Engineer: What surface does this minibinder cover on the ribosomal silencing factor RsfS from Eubacteriales?

The target is: MKLEAIEQFAAVAVDSLEDKRAIDVEVLKVTPKTTLADVFIVATGTSNTHIKTLAASVEEKLKEVHNLRPHHIEGLEAQNWVLLDYGDLIVHLMLEEDRMFYNLESLWRTSLQQV

The starting binder is: PNAEEAKTKEELLELIKYRLERMGILSERSKKVLAEYAEEVIEEVEGLSDKEKLEHMLRKGEEYYEKNNIKRKTAFGLAVLIIARDVLEFYRAQ

Computed backbone of the complex, before any changes:
């Protein structure tokens, strides 16, 4: 998948999340050379129900605009952290507590960048 | 809780296990496999450069993923990155 296409998918996902009032939507360009992804989106939902709404909105919009469906969705039972796996793009929807605890943003902004 | 505040390898491993236990996106089998992975790489990377530590931990993570037939590759790979961050921060604080 070309970086330009991934950025277009990410823009649709970000717009969808903002429309549903996700908190602190961040786009992270991730660069390990192995099997993960090219881009993470991280956003906070205020409740398990809000996270469910955010996930459904992202799925609907990416399907509508780009005919794109996730390969996998993880965390649907617990719903404090839902992962939408689009391959090179991964969307993380988390409660504030979990987002702060795992601190995904630091992976690329501080700790791993200097390698 | 921050890995740079762990004073011993045992404290670092306890923090990593605590993070893994709370990761709802991981299967219980993945949590067990990742704890074994963490214990091994904490020892193996001592004395290596930061670049060598990261390369080793990522390669070893891929090996653990393959040999254990893990189904949730993305969640597993994310956990490997979180562990690698913690290990790097621990050794940088020493």
């Amino acid at each position: 998948m070309k970086l330009e296409a991934i950025e277009q998918f990410a823009a649709v996902a970000v717009d969808s999340l903002e429309d549903k009032r996700a908190i602190d939507v961040e786009v992270l360009k991730v660069t390990p050379k192995t099997t993960l992804a090219d881009v993470f989106i991280v956003a906070t939902g205020t409740s398990n129900t809000h996270i469910k709404t955010l996930a459904a909105s992202v799925e609907e919009k990416l399907k509508e605009v780009h005919n794109l469906r996730p390969h996998h969705i993880e965390g649907l039972e617990a719903q404090n952290w839902v992962l939408l796996d689009y391959g090179d793009l991964i969307v993380h929807l988390m409660l504030e507590e979990d987002r702060m605890f795992y601190n995904l943003e630091s992976l690329w902004r501080t700790s791993l960048q200097q390698v | 809780p921050n890995a740079e505040e762990a004073k011993t390898k045992e404290e670092l491993l306890e923090l990593i296990k605590y993070r893994l236990e709370r990761m709802g996106i991981l299967s219980e089998r993945s949590k067990k496999v990742l704890a074994e992975y963490a214990e091994e790489v904490i020892e193996e990377v001592e004395g290596l450069s930061d670049k060598e530590k990261l390369e080793h931990m990522l390669r070893k993570g891929e090996e653990y993923y393959e040999k254990n037939n893990i189904k949730r590759k993305t969640a597993f790979g994310l956990a490997v990155l979180i562990i690698a961050r913690d290990v790097l921060e621990f050794y940088r604080a020493q």

Analyst: It covers a sheet face, nearby loops and the helical C-terminal stretch. All structures here are predicted, and changes in binding are computed from them, not measured. Each mutant is compared with the template, the best binder so far.

Engineer: Is K51S+K73Y an improvement or a regression?

Analyst: Neither; predicted binding is on par, so the template stays. In binder helix 3, Ser51 only grazes target Val115, which lysine rests against. In helix 4, Tyr73 reaches target Leu36, where lysine has no steady partner. The effects may cancel, or both may be small.

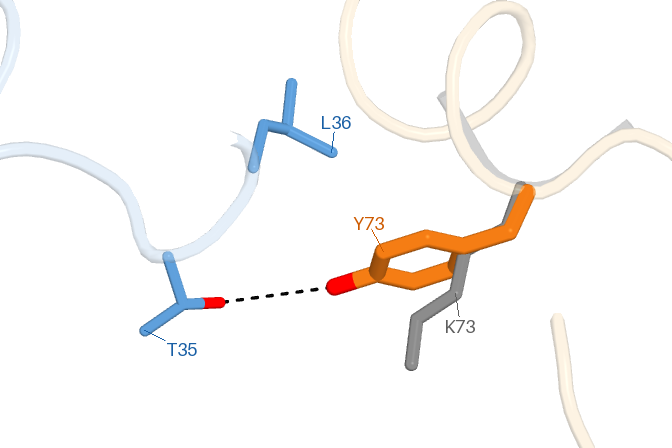
K73Y near target Thr35 and Leu36, with the old side chain gray, the new one orange and target residues blue. In every panel, a dashed line is a polar contact in that particular model; the discussion ignores those that don't recur across predictions.

Engineer: Is K51R likely to strengthen binding?

Analyst: No, it is predicted to be neutral. Arginine lies against target Val115 as lysine does, and both are long and positively charged.

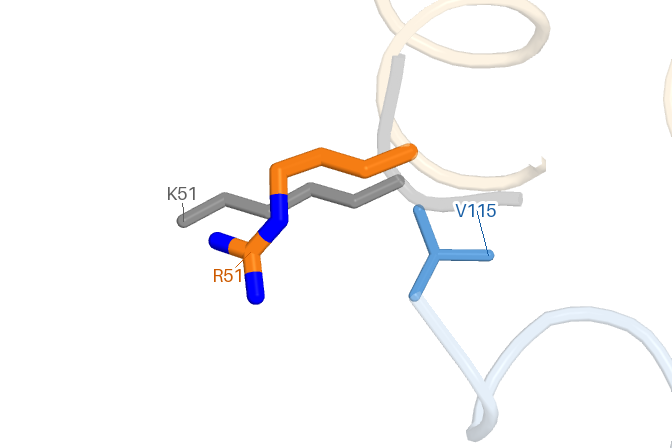
K51R beside target Val115.

Engineer: Is the R72S mutant predicted to bind more strongly?

Analyst: Yes, it appears to, and it becomes the template. This binder loop residue trades packing and a salt bridge with target Glu74 for a hydrogen bond, while binder Ile82 gains target Leu107. Serine may engage the acid without the cost of immobilizing a long, flexible chain.

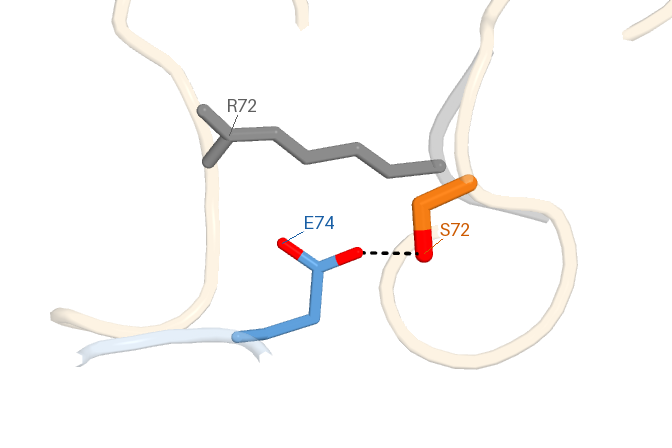
R72S beside target Glu74.

Engineer: How does L78V affect the favorability of binding?

Analyst: It goes up in the prediction, so Val78 joins Ser72 in the template. In binder helix 4, leucine touches target Phe40, Trp81 and Leu104; valine keeps only Trp81. Binder Ile82 shifts from target Leu107 to Tyr102, and binder Arg22 loses target Asp98 and Phe101. The contacts don't explain the gain, though a smaller side chain may seat the helix better.

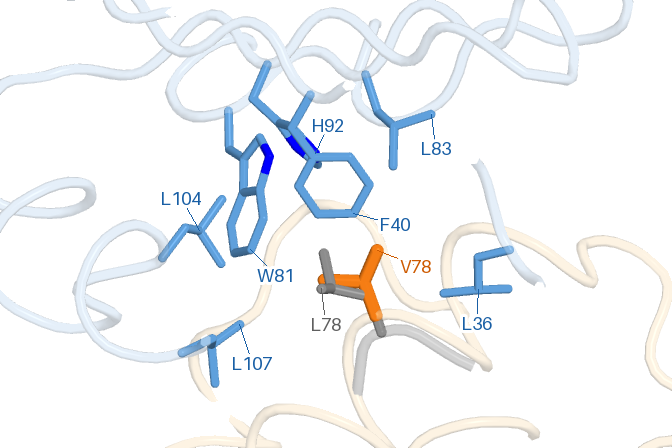
L78V among target Phe40, Trp81, His92 and Leu104.

Engineer: Would I25M be a gain or a loss?

Analyst: A predicted loss. Either side chain in this binder loop meets target Glu74, Trp81 and Leu83, and binder Arg22 even gains bonds to target Asn80 and Asp98. The contacts leave the loss unexplained.

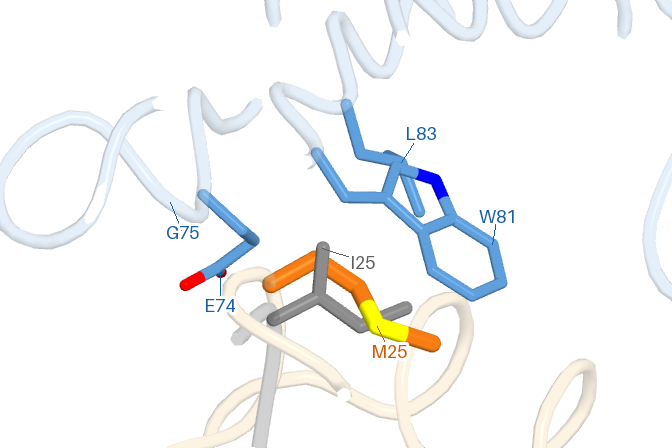
I25M beside target Glu74, Trp81 and Leu83.

Engineer: Does Y18E+G24K improve on the template or fall behind it?

Analyst: It falls behind in predicted binding. In binder helix 1, Glu18 still touches target Phe101, but lacks tyrosine's ring. In the binder loop, Gly24 skims target Gly75 and Asn80, whereas Lys24 makes a backbone hydrogen bond with target Gln79. Losing an aromatic pairing may hurt, but neither mutation is isolated.

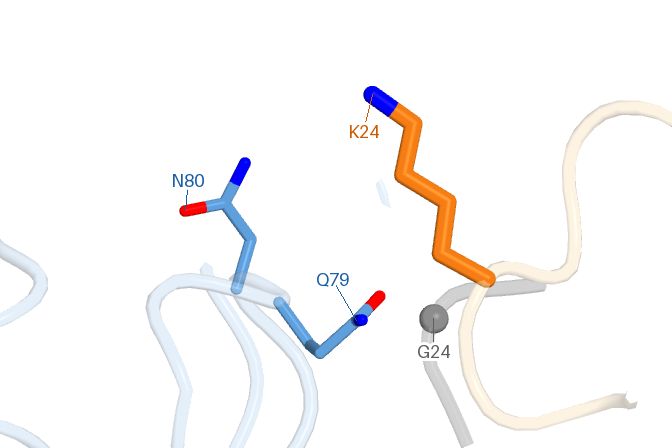
G24K near target Gln79 and Asn80.

Engineer: Is Y18E+I25M likely to tighten binding?

Analyst: No, it is predicted to weaken it greatly. Binder Met25 keeps isoleucine's partners, but Glu18 has no steady hold on target Phe101. The drop exceeds that of I25M alone, suggesting that glutamate suits this hydrophobic ring poorly.

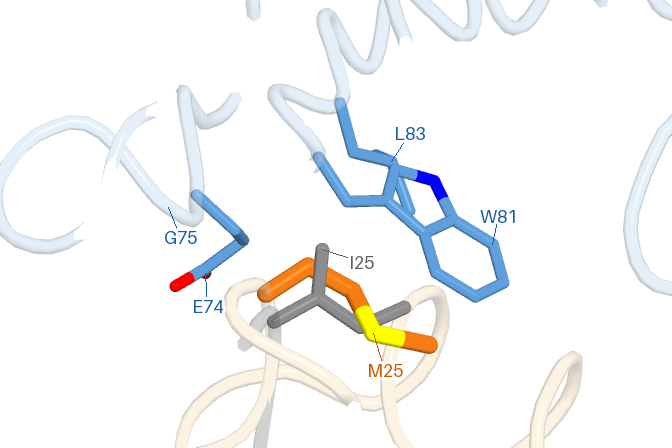
I25M with target Glu74, Gly75, Trp81 and Leu83.

Engineer: Is the V78R mutant expected to bind more strongly?

Analyst: No, it is predicted to bind far more weakly. Binder Val78 sits against target Trp81, but with arginine the complex cannot be placed reliably, so its contacts are unknown. A large, charged group probably fits badly on this mostly hydrophobic patch.

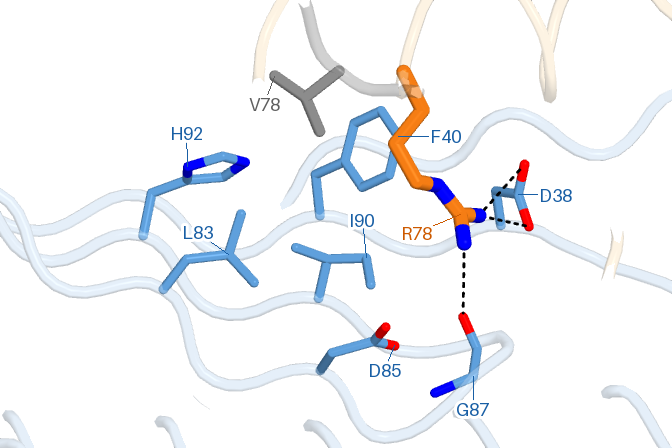
V78R with target Phe40, Leu83, Asp85 and His92.

Engineer: What does R85M do to the favorability of binding?

Analyst: It goes down in the model. Arg85, in binder helix 4, hydrogen-bonds to target Ser106 and the backbone of Tyr102 and Asn103. Methionine lies against target Leu107 and Leu112 but makes none of those bonds, which probably accounts for the loss.

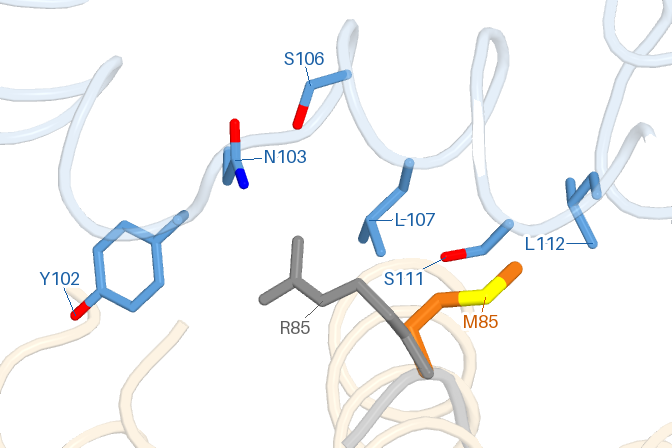
R85M near target Tyr102, Asn103, Ser106, Leu107 and Leu112.

Engineer: Would L81T be a gain or a loss?

Analyst: A computed loss. Leu81, also in binder helix 4, spans target Thr34, Leu36 and Trp108, while threonine touches only target Leu107. It seems too short and polar to bridge the target's loop and helix.

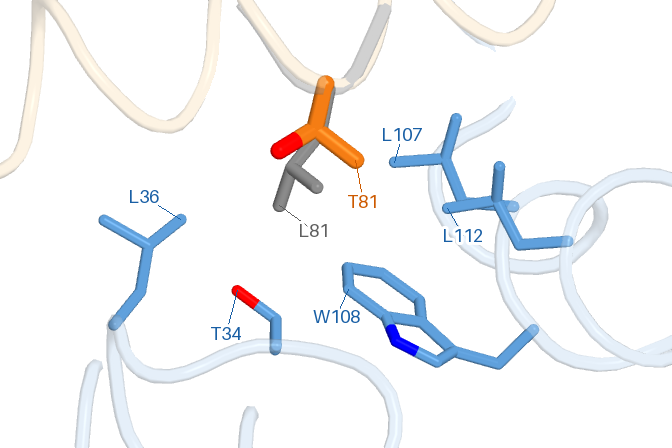
L81T among target Thr34, Leu36, Leu107 and Trp108.

Engineer: Is M23Y an improvement or a regression?

Analyst: A large predicted regression. Met23, in the binder loop, nestles against target Trp81 and Tyr102. Tyrosine keeps the packing and backbone hydrogen bond with Tyr102 but loses Trp81. A rigid ring may not fit where flexible methionine does.

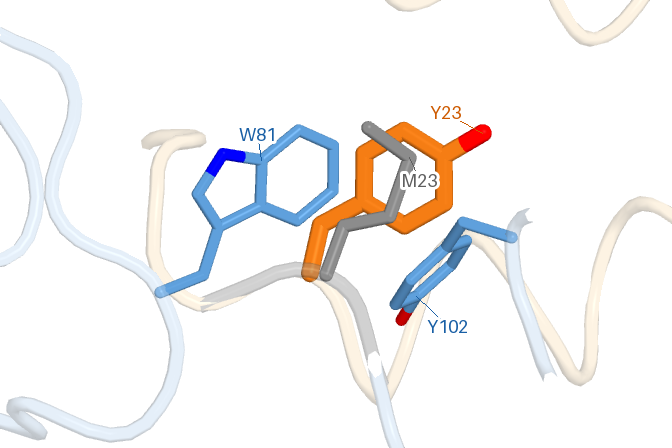
M23Y beside target Trp81 and Tyr102.

Engineer: Is G24R+R85T likely to strengthen binding?

Analyst: No, modelled binding is much weaker. Binder Arg24 reaches target Ala78, which glycine does not. Binder Thr85 still touches target Leu107 and Ser111 but drops arginine's hydrogen bonds. That echoes R85M, although either mutation could contribute.

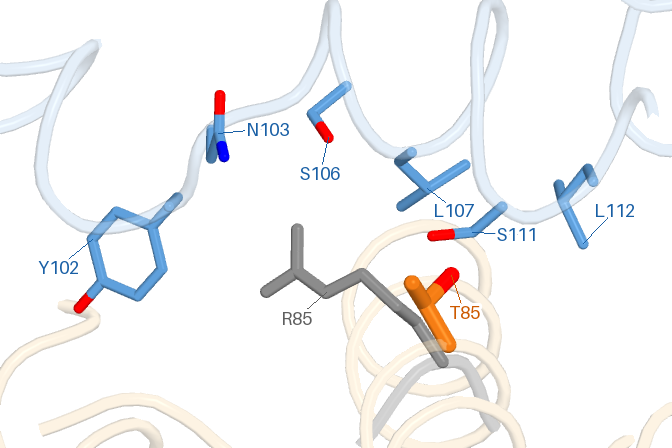
R85T near target Tyr102, Asn103, Ser106, Leu107 and Ser111.

Engineer: Is the Y18W+R92Y mutant predicted to bind more strongly?

Analyst: No, the prediction is weaker binding. Binder Trp18 preserves the contact with target Phe101. In binder helix 4, Arg92 hydrogen-bonds to the backbone of target Ser111, whereas tyrosine finds no lasting partner. That lost bond or tryptophan's bulk could be responsible.

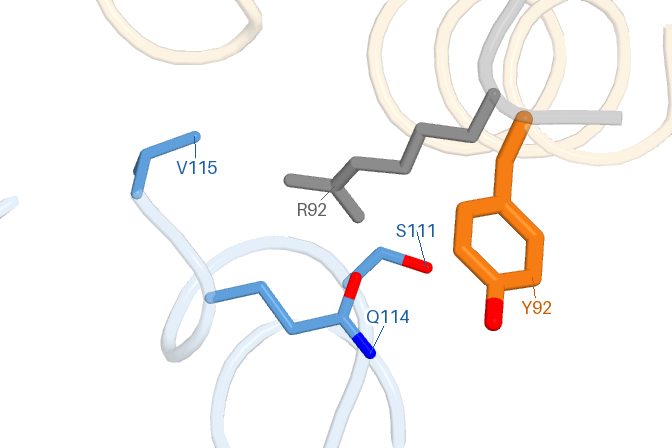
R92Y near target Ser111, Gln114 and Val115.

Engineer: How is the favorability of binding affected by E89R?

Analyst: It is essentially unaffected in the prediction. Glu89, in binder helix 4, hydrogen-bonds to target Ser111, and arginine adds target Ser106 and Thr110. The extra bonds may merely replace bonds to water.

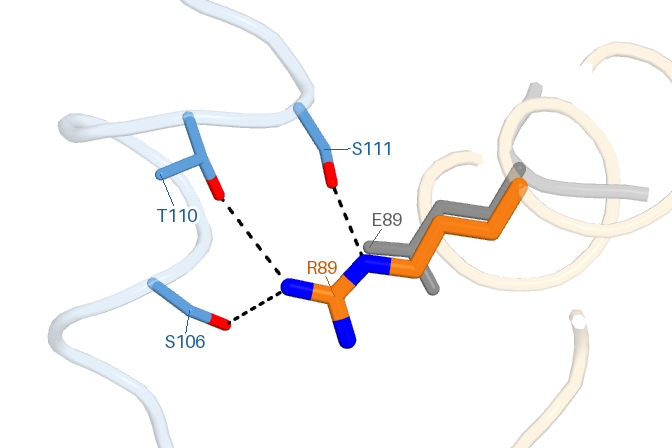
E89R beside target Ser106, Thr110 and Ser111.

Engineer: Would L54V be a gain or a loss?

Analyst: Neither one, as computed. In binder helix 3, valine keeps leucine's contact with target Val115 and gives up target Leu112, which apparently contributes little here.

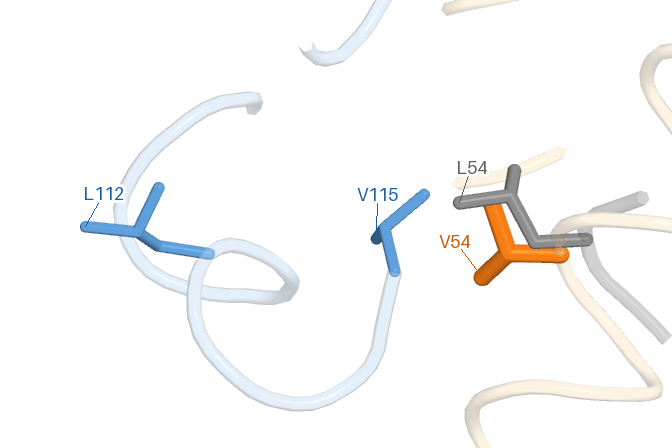
L54V near target Leu112 and Val115.

Engineer: Is G24K+I25M a step forward or back?

Analyst: A predicted step forward, and both mutations enter the template. Binder Lys24 rests on target Ala78, beyond glycine's reach, while Met25 keeps target Glu74, Trp81 and Leu83. Binder Arg22 regains target Asp98 and Phe101, and binder Thr74 adds a backbone hydrogen bond with target Glu74. Since I25M alone is a loss, Lys24 appears to make the difference, perhaps by resettling the loop. Whether it helps without Met25 is unknown.

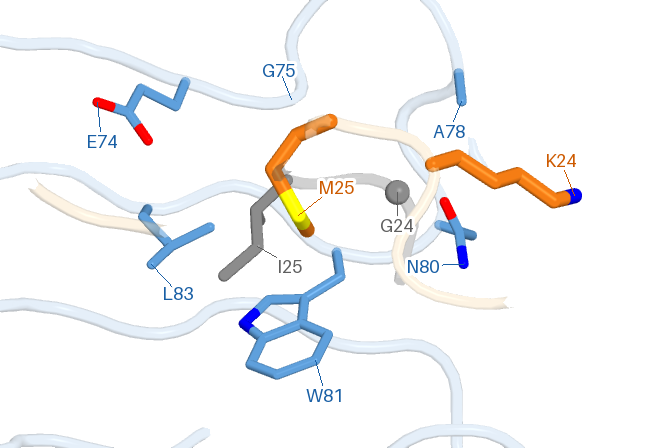
G24K+I25M near target Glu74, Ala78, Trp81 and Leu83.

Engineer: Is E62Y+A75N likely to strengthen binding?

Analyst: No, it is expected to weaken it sharply. In binder helix 3, Tyr62 loses glutamate's hydrogen bond to target Thr35. In helix 4, Asn75 bonds to target Glu74 in place of alanine's backbone bond, while binder Thr74 loses its hold on target Glu74 and Leu83. Asparagine may crowd its neighbor, but the two mutations cannot be separated.

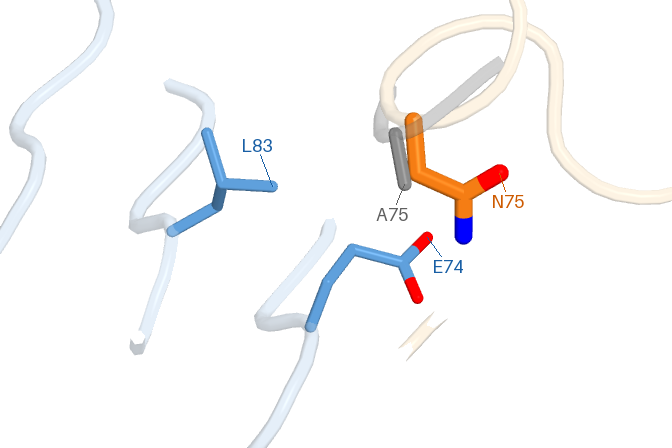
A75N near target Glu74 and Leu83.

Engineer: Which design comes out best overall?

Analyst: The one carrying G24K+I25M+R72S+L78V, which has a confidently modelled interface and is predicted to bind far better than the start.

Its sequence is: PNAEEAKTKEELLELIKYRLERMKMLSERSKKVLAEYAEEVIEEVEGLSDKEKLEHMLRKGEEYYEKNNIKSKTAFGVAVLIIARDVLEFYRAQ

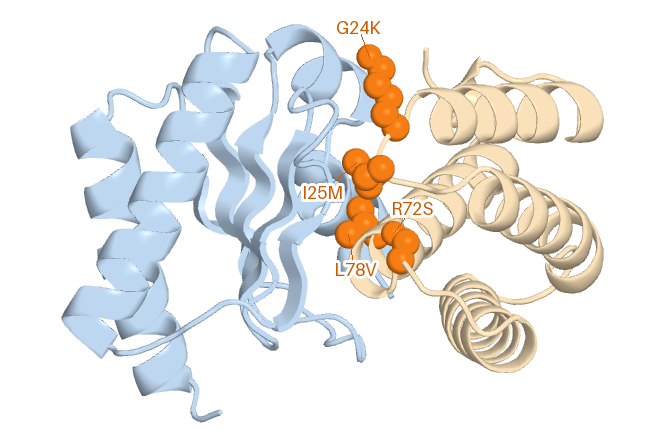
The final complex, with the target pale blue, the binder pale orange and side chains that differ from the start as orange spheres.

Engineer: What does this target want from a binder?

Analyst: The predictions favor a closely fitted hydrophobic center: on the binder, flexible Met23 against target Trp81 and Tyr102, compact Val78 against target Trp81, and Leu81 reaching target Leu36. Around it, they favor binder Arg85 bonding to the target backbone, small polar Ser72 beside target Glu74, and Lys24 together with Met25. Paired mutations suggest, less firmly, keeping binder Tyr18, Glu62, Ala75 and Arg92, while positions 51, 54, 73 and 89 tolerate the substitutions seen.

They disfavor a bulky charge at binder position 78, a ring at 23, a short polar residue at 81, and side chains at 85 that give up arginine's hydrogen bonds. Fit appears to matter more than the number of contacts.